A binder at this site faces a mixed chemical problem: covering proline, valine and aromatic surfaces while accommodating the charged side chains and polar backbone among them. The site lies on the large ribosomal subunit protein uL16c, and the binder is an antibody Fv. Every structure here, and every gain, loss or neutral effect, is computed rather than measured.

Target sequence: MLSPKRTKFRKQHRNRMNGKASKGNTIAFGEYALQTLEPVWLTARQIEATRRTITRYVKRGGKIWIRVFPDKPITARPAETRMGSGKGATEYWVAVIKPGHILFEIAGVSKQTAQEAMKLASYKLPIKTKFITKQ

Starting antibody: VH: QVQLVQSGAEVKKPGASVKVSCKAFGYNFPFHSMHWVRQAPGQGLEWVGWIFPVSGITRYAQKFQGRVTMTRDTSISTAYMELSRLRSDDTAVYYCARSVKLRGVVYFDYWGQGTMVTVSS VL: DIQMTQSPSSVSASVGDRVTIACQASQSIDDHLNWYQQRPGKAPQLLIYKASILHSGVPSRFSGSGSGTDFTLTINSLQPEDFATYYCQQAYGADDTFGGGTKLEIK

A model of the two together, with the target as the first chain:
């Protein structure tokens, strides 16, 4: 579940290797997107919960892309017990996200469906977001 | 309990700079944006900007671009706002405020006590 | 930039009165509207978030309503401690814009 794995809906080898998808302040894959307006560290759990919210709302009606990847490990050990050469074990992973970054994209649904799905997704996130459309 | 404690009042001359501090208690300081809001005497509230302490990323209202710098020291849970090239119309109380998001909406749940900055020749 | 227009700029009322304060946004902000109370010489305090949800510890005589561009704060049966300045604030855009404030004065 957690982890570096992409969603099963992503078709990486069919996408052009255009670069900059992970810099991602514009829609690259879908027709509609959820964009952050604020910086945030999103946990892998938050990303997955948000993906599930979108998927549940659109059911089988669309294709979803995750534009963020939780590649930063976080250790969770009390400072006063951290001794010797050993580091605390990795407890969870986060994506480090800057303002303007695209978080999720969707295609294959109506604008109204996409907008509502992304509104519900925003409720799972700790920051301001904006629904955007491809021009 | 969450508490924001600001530095004391300052008197400055036009052209000088001022740096106001805001020390946070009772929450995980790096992971909540800190906002700055000012209020000139007898006037309304004016948003200055925010800083996200873990990364140091900032956003400033256009009016303050080029004159305001927001920084922080996460080791002492303290945010700073520095305003340069002060003018008499910068005389105001400067507040820090923590933002949180609940039920999809961001709001300021805790405010500092305010720091009066007076700019006079 | 989202402009917030608040009216009236001041109102005089008596203890026990019902007061209504309006706030209008220059564009739709959905329900991303917060209300703050500021007593003289004090920092602002949150009253209402998401247009209508009372913050913890806020008396039930306060209520908020509206969505889109038009919002209202209502205070039923004013108490002496309610004489303060009230601000709306939009949380929809990247900047956080306040209304000009409504000063509620004792008659």
């Amino acid at each position: 579940m957690l982890s570096p794995k992409r969603t099963k809906f992503r078709k990486q080898h069919r996408n052009r290797m255009n670069g900059k998808a992970s810099k991602g302040n514009t829609i690259a894959f879908g027709e509609y997107a959820l964009q952050t307006l604020e910086p945030v560290w999103l946990t892998a759990r938050q990303i997955e919960a948000t993906r599930r919210t979108i998927t549940r709302y659109v059911k089988r009606g669309g294709k979803i892309w995750i534009r963020v990847f939780p590649d930063k490990p976080i250790t969770a050990r009390p400072a006063e017990t951290r001794m010797g050469s050993g580091k605390g074990a990795t407890e969870y992973w986060v994506a480090v996200i800057k303002p303007g970054h695209i978080l999720f994209e969707i295609a294959g649904v109506s604008k109204q469906t996409a907008q509502e799905a992304m509104k519900l997704a925003s409720y799972k996130l700790p920051i301001k977001t904006k629904f955007i459309t491809k021009q | 309990q969450v508490q924001l404690v600001q530095s004391g009042a300052e008197v400055k001359k036009p052209g000088a700079s001022v740096k106001v501090s805001c020390k946070a208690f009772g929450y995980n300081f790096p992971f909540h944006s800190m906002h700055w809001v000012r209020q000139a005497p007898g006037q309304g509230l004016e948003w200055v900007g925010w800083i996200f302490p873990v990364s140091g990323i900032t956003r400033y209202a256009q009016k303050f671009q080029g004159r305001v710098t927001m920084t922080r020291d996460t080791s002492i849970s303290t945010a700073y706002m520095e305003l340069s090239r002060l003018r008499s119309d910068d005389t105001a109380v400067y507040y820090c405020a923590r933002s949180v998001k609940l039920r999809g909406v961001v709001y300021f749940d805790y405010w500092g006590q305010g720091t009066m900055v007076t700019v006079s020749s | 930039d989202i402009q917030m227009t608040q009216s009236p700029s001041s109102v005089s009322a008596s203890v026990g009165d019902r007061v209504t304060i309006a706030c209008q946004a220059s564009q739709s902000i959905d329900d991303h509207l917060n209300w703050y109370q500021q007593r003289p010489g004090k920092a602002p305090q949150l009253l209402i978030y998401k247009a209508s949800i009372l913050h913890s510890g806020v008396p039930s005589r306060f209520s908020g309503s509206g969505s889109g561009t038009d919002f209202t704060l209502t205070i039923n049966s004013l108490q002496p401690e309610d004489f303060a300045t009230y601000y709306c604030q939009q949380a929809y855009g990247a900047d956080d814009t306040f209304g000009g404030g409504t000063k509620l004065e004792i008659k």

Numbering is sequential along each chain. Each trial edits the template, meaning the best design so far, and is compared with it.

## Trial 1: two aromatic residues

Does heavy-chain F52E + light-chain Y92D compromise binding?

Yes, predicted binding is weaker. Heavy-chain Phe52 rests against target Pro39 and Val40, while light-chain Tyr92 only grazes target Leu37. The variant has no reliable pose. Putting a charge against a nonpolar patch is a plausible cause, but the two edits cannot be separated.

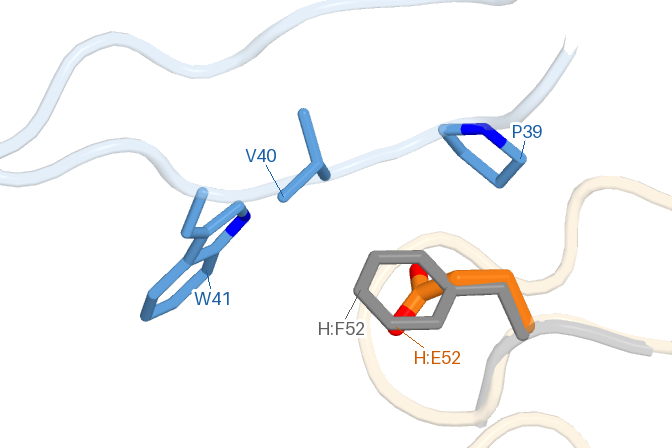
Heavy-chain F52E is laid onto the template's pose near target Pro39, Val40 and Trp41, with the old side chain gray, the new one orange and target residues blue. Throughout, dashed lines are the polar contacts of just the one model drawn; some don't hold up in repeat predictions, and the text doesn't count them.

## Trial 2: histidine to lysine

What is the net effect of heavy-chain H32K?

It brings a large predicted gain, and the variant becomes the template. Neither histidine nor lysine at this CDR-H1 position touches the target consistently, so the contacts do not explain the improvement.

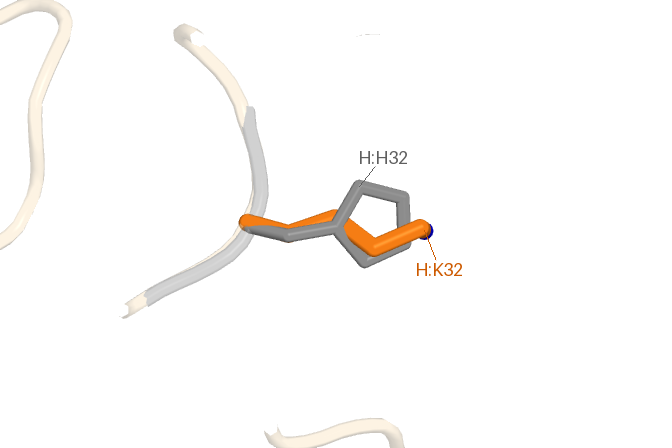
Heavy-chain H32K appears with no target residue near enough to draw.

## Trial 3: lysine to leucine

Does the heavy-chain K101L variant gain or lose affinity?

It loses a great deal of predicted affinity. Heavy-chain Lys101, in CDR-H3, hydrogen-bonds to the backbone of target Ser122, Leu125 and Ile127 and to the Ser122 side chain, while lying against Pro126 and Ile127. Leucine's side chain cannot donate hydrogen bonds, which probably explains why the variant finds no dependable pose.

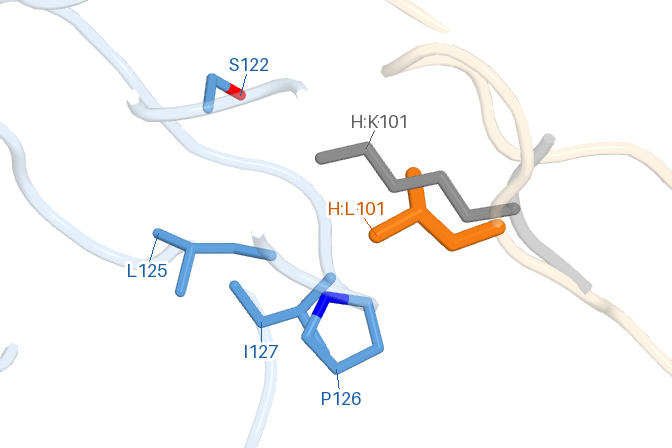
Heavy-chain K101L is overlaid on the template's pose beside target Ser122, Leu125, Pro126 and Ile127.

## Trial 4: a hydroxyl and a methyl

Should heavy-chain F31Y + V106I be considered a gain-of-binding variant?

No, modelled binding falls sharply. In the template, heavy-chain Phe31 meets target Trp41, and heavy-chain Val106 meets target Lys128. Both edits are chemically modest, yet the variant cannot be placed with confidence. One of these contacts may be sensitive to added bulk or polarity, though this trial alone cannot say which.

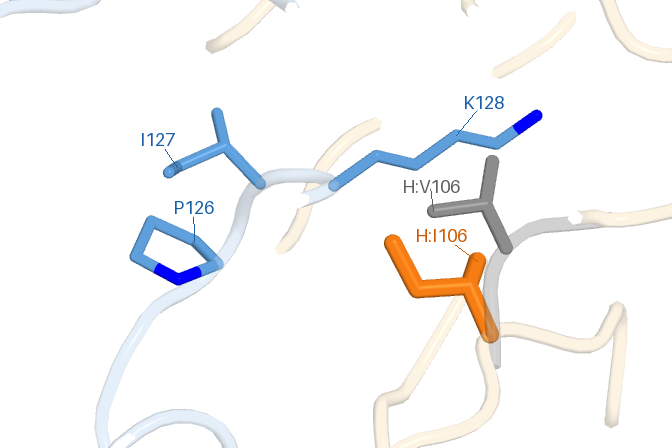
Heavy-chain V106I is shown with target Pro126, Ile127 and Lys128.

## Trial 5: lysine to tryptophan

Does light-chain K50W compromise binding?

Yes, binding is predicted to suffer badly. Light-chain Lys50, in CDR-L2, hydrogen-bonds to target Tyr123, whereas the variant has no trustworthy pose. A rigid, bulky indole probably cannot reproduce the bond made by lysine's flexible amine.

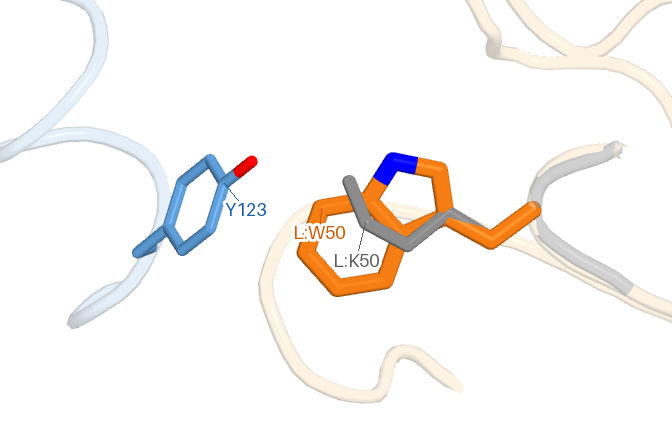
Light-chain K50W is laid onto the template's pose next to target Tyr123.

## Trial 6: glutamine and tryptophan

What is the net effect of altering the template with heavy-chain I57Q + light-chain D96W?

The result is a large computed loss. Heavy-chain Ile57 covers target Pro39 and Pro99, and light-chain Asp96 forms a salt bridge with target Lys128. The variant sits differently, with its Gln57 brushing target Pro78 and Thr81 and its Trp96 against target Glu80. Losing either the nonpolar contact or the charge pair could dislodge the original pose.

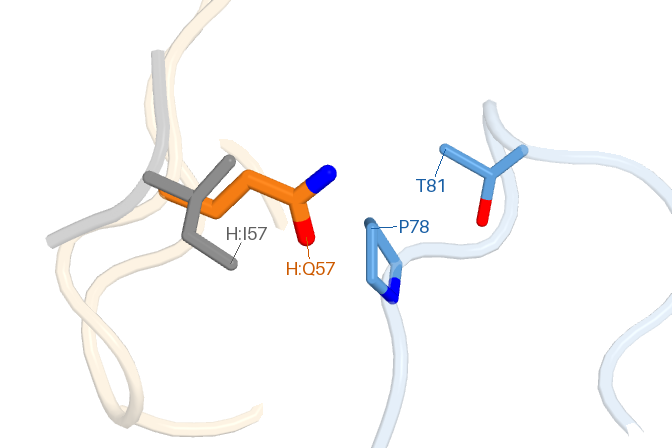
Heavy-chain I57Q appears near target Pro78 and Thr81, with the template laid onto the new pose.

## Trial 7: valine to glutamate

Does heavy-chain V54E raise or lower affinity for the target?

It lowers predicted affinity. Like valine, the new glutamate in CDR-H2 leans on target Trp41, but nearby heavy-chain Phe52 loses its contact with target Val40. A carboxylate seems to unsettle the loop's fit on this nonpolar surface.

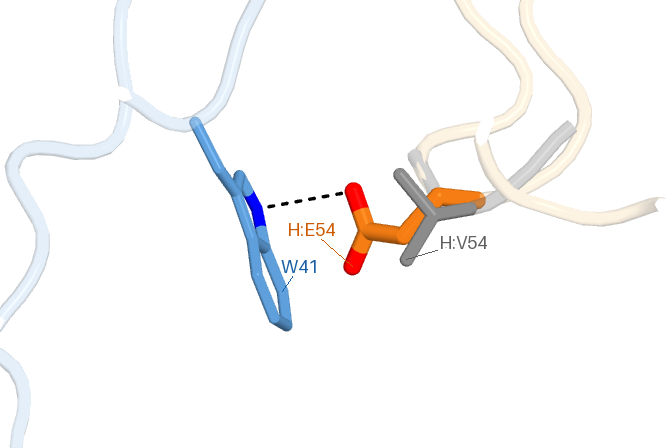
Heavy-chain V54E is shown beside target Trp41.

## Trial 8: two shorter side chains

Does heavy-chain I57V + R103N count as a gain-of-binding variant?

No, it is expected to lose binding. Heavy-chain Val57 still meets target Pro39 and Pro99, and heavy-chain Asn103 skims target Tyr123 just as arginine does. These unchanged contacts neither explain the loss nor single out an edit.

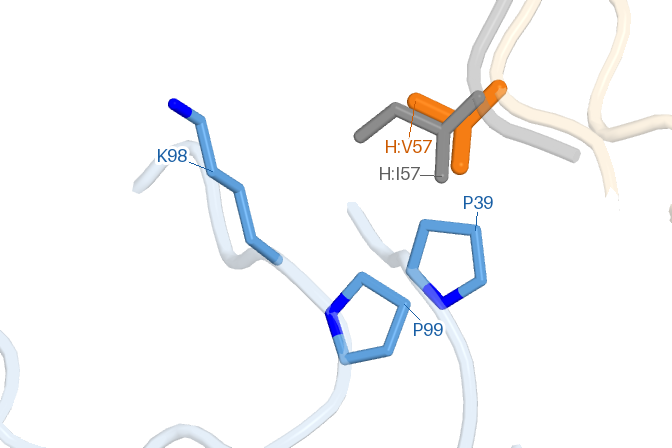
Heavy-chain I57V is shown with target Pro39, Lys98 and Pro99.

## Trial 9: lysine to glutamate

Is binding compromised by heavy-chain K101E?

Yes, the predicted loss is severe. The template's hydrogen bonds to target Ser122, Leu125 and Ile127 give way to an uncertain pose. Backbone carbonyls welcome an ammonium group but repel a carboxylate. Taken with the leucine result, this suggests that the position needs a positively charged hydrogen-bond donor.

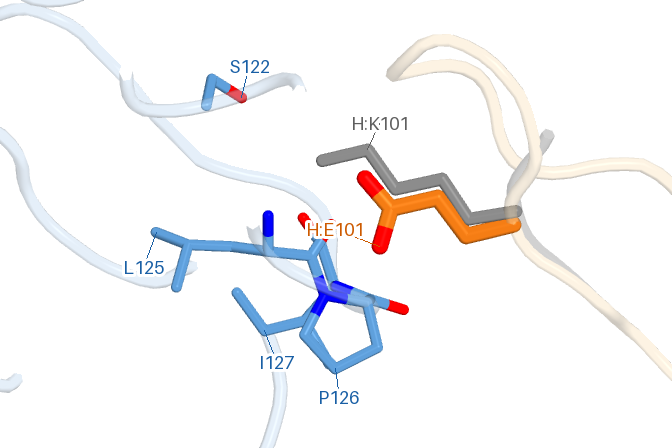
Heavy-chain K101E is overlaid on the template's pose among target Ser122, Leu125, Pro126 and Ile127.

## Trial 10: glycine to phenylalanine

What does heavy-chain G104F do to binding overall?

It causes a large modelled loss. Heavy-chain Gly104 makes only glancing contact with target Tyr123, and with phenylalanine no convincing pose emerges. The ring may crowd the target helix, or CDR-H3 may need glycine's backbone freedom.

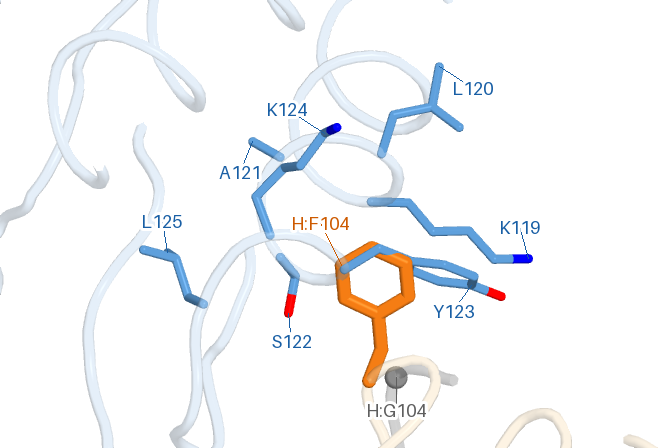
Heavy-chain G104F is laid onto the template's pose alongside target Lys119 through Leu125.

## Trial 11: alanine to arginine

Does the light-chain A91R variant gain or lose affinity?

Its computed affinity drops steeply. Light-chain Ala91, in CDR-L3, lightly touches target Lys128. With arginine, the antibody adopts another pose, where the new side chain lies against target Glu80 and hydrogen-bonds to its backbone. A long, positive side chain is probably hard to accommodate beside the target's lysine.

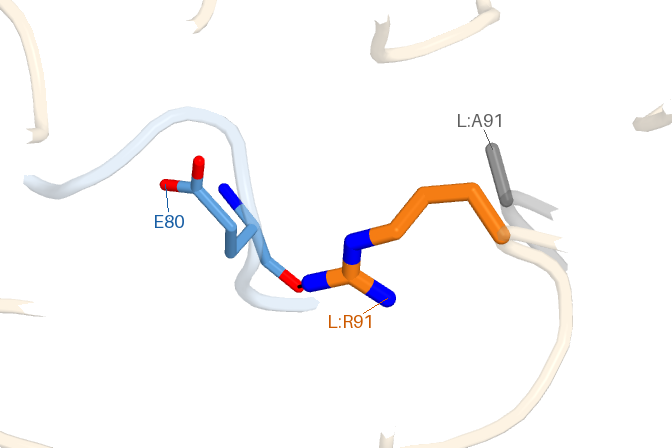
Light-chain A91R appears by target Glu80, with the template laid onto the new pose.

## Trial 12: leucine and tyrosine

Is heavy-chain I57L + V106Y a gain-of-binding variant?

No, it is predicted to bind far more weakly. Heavy-chain Ile57 normally contacts target Pro39 and Pro99, and heavy-chain Val106 contacts target Lys128, but the variant's placement is unresolved. Tyrosine may be too large, or leucine's branching may fit the prolines poorly; neither edit is tested alone.

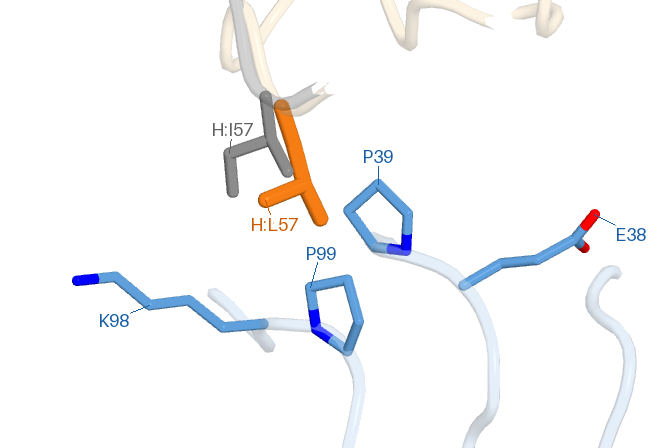
Heavy-chain I57L is overlaid on the template's pose near target Glu38, Pro39, Lys98 and Pro99.

## Trial 13: leucine and isoleucine

Does heavy-chain S33L + V106I compromise binding?

It doesn't; it greatly strengthens predicted binding, and both edits join heavy-chain H32K in the template. Heavy-chain Ser33 has no persistent target contact, whereas Leu33 settles against target Glu38 and Pro39. Heavy-chain Ile106 keeps valine's contact with target Lys128. The added nonpolar packing is a likely explanation, although this pair of edits does not isolate it.

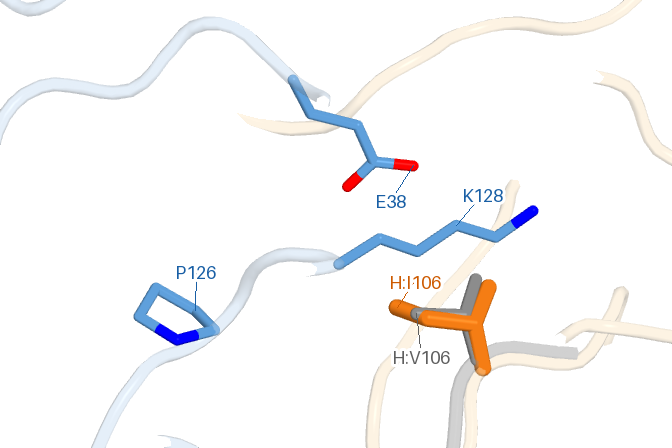
Heavy-chain V106I is shown with target Glu38, Pro126 and Lys128.

## Trial 14: isoleucine to valine

What is the net effect of heavy-chain I106V?

There is essentially no predicted effect, and the template keeps isoleucine. Both side chains rest on target Lys128. Because this reversal leaves heavy-chain Leu33 in place, it points to S33L as the source of the preceding gain. It also casts suspicion on heavy-chain F31Y in trial 4, although that variant has serine at position 33.

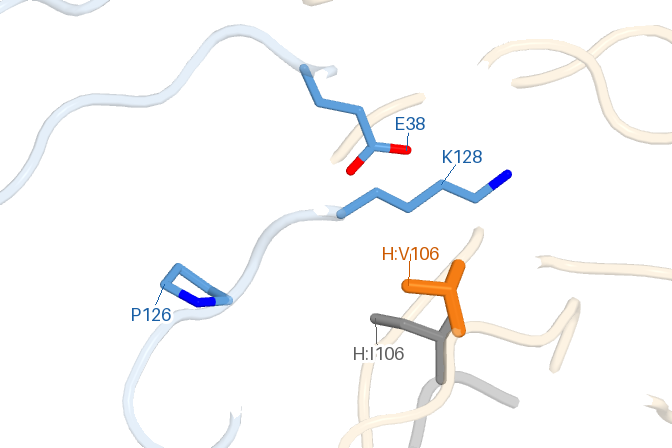
Heavy-chain I106V is shown with target Glu38, Pro126 and Lys128.

## Trial 15: two larger side chains

Does heavy-chain F31W + I57F gain or lose affinity for the target?

It loses much of its modelled affinity. Heavy-chain Trp31 retains the contact with target Trp41. Heavy-chain Phe57 still touches target Pro39 but trades Pro99 for Met17, Asn18 and Lys98. Reaching more residues need not mean a better fit, and either larger ring could be responsible.

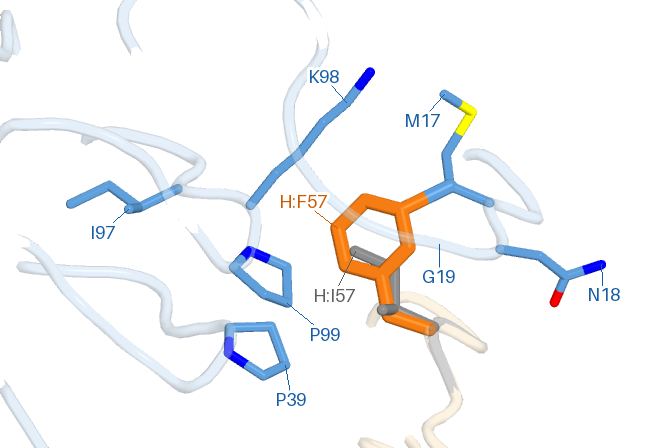
Heavy-chain I57F appears near target Met17, Asn18, Pro39, Lys98 and Pro99, with the template laid onto the new pose.

## The resulting design

Which design comes out best?

The antibody carrying heavy-chain H32K + S33L + V106I does. It is predicted to bind far better than the starting design, and its interface is modelled with confidence.

Final antibody: VH: QVQLVQSGAEVKKPGASVKVSCKAFGYNFPFKLMHWVRQAPGQGLEWVGWIFPVSGITRYAQKFQGRVTMTRDTSISTAYMELSRLRSDDTAVYYCARSVKLRGVIYFDYWGQGTMVTVSS VL: DIQMTQSPSSVSASVGDRVTIACQASQSIDDHLNWYQQRPGKAPQLLIYKASILHSGVPSRFSGSGSGTDFTLTINSLQPEDFATYYCQQAYGADDTFGGGTKLEIK

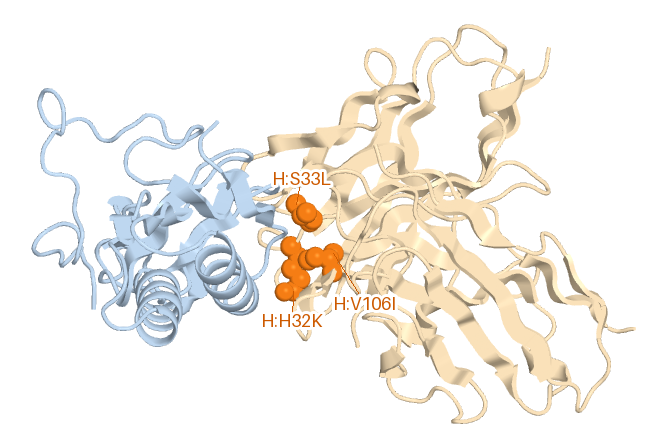
The whole final complex shows the target in pale blue, the antibody in pale orange and the side chains changed by heavy-chain H32K + S33L + V106I as orange spheres.

What does this target want from a binder?

The predictions favor a fitted nonpolar surface over target Glu38 to Trp41. Heavy-chain Phe31 and Val54 cover target Trp41, while heavy-chain Leu33, Trp50, Phe52 and Ile57 gather around target Pro39. They also favor lysine at heavy-chain position 32, for reasons the contacts leave open.

Beside that patch, they favor specific polar partners: heavy-chain Lys101 for the backbone of target Ser122, Leu125 and Ile127, and light-chain Lys50 for target Tyr123. Target Lys128 is held by light-chain Asp96 and the backbone of light-chain Gly93, with valine or isoleucine at heavy-chain position 106 alongside.

The predictions argue against replacing either hydrogen-bonding lysine, putting acidic residues on the nonpolar face of CDR-H2, or introducing bulky side chains at heavy-chain Gly104 and light-chain Ala91. Heavy-chain Phe31 and Ile57 also look best left alone, though that evidence comes only from paired edits.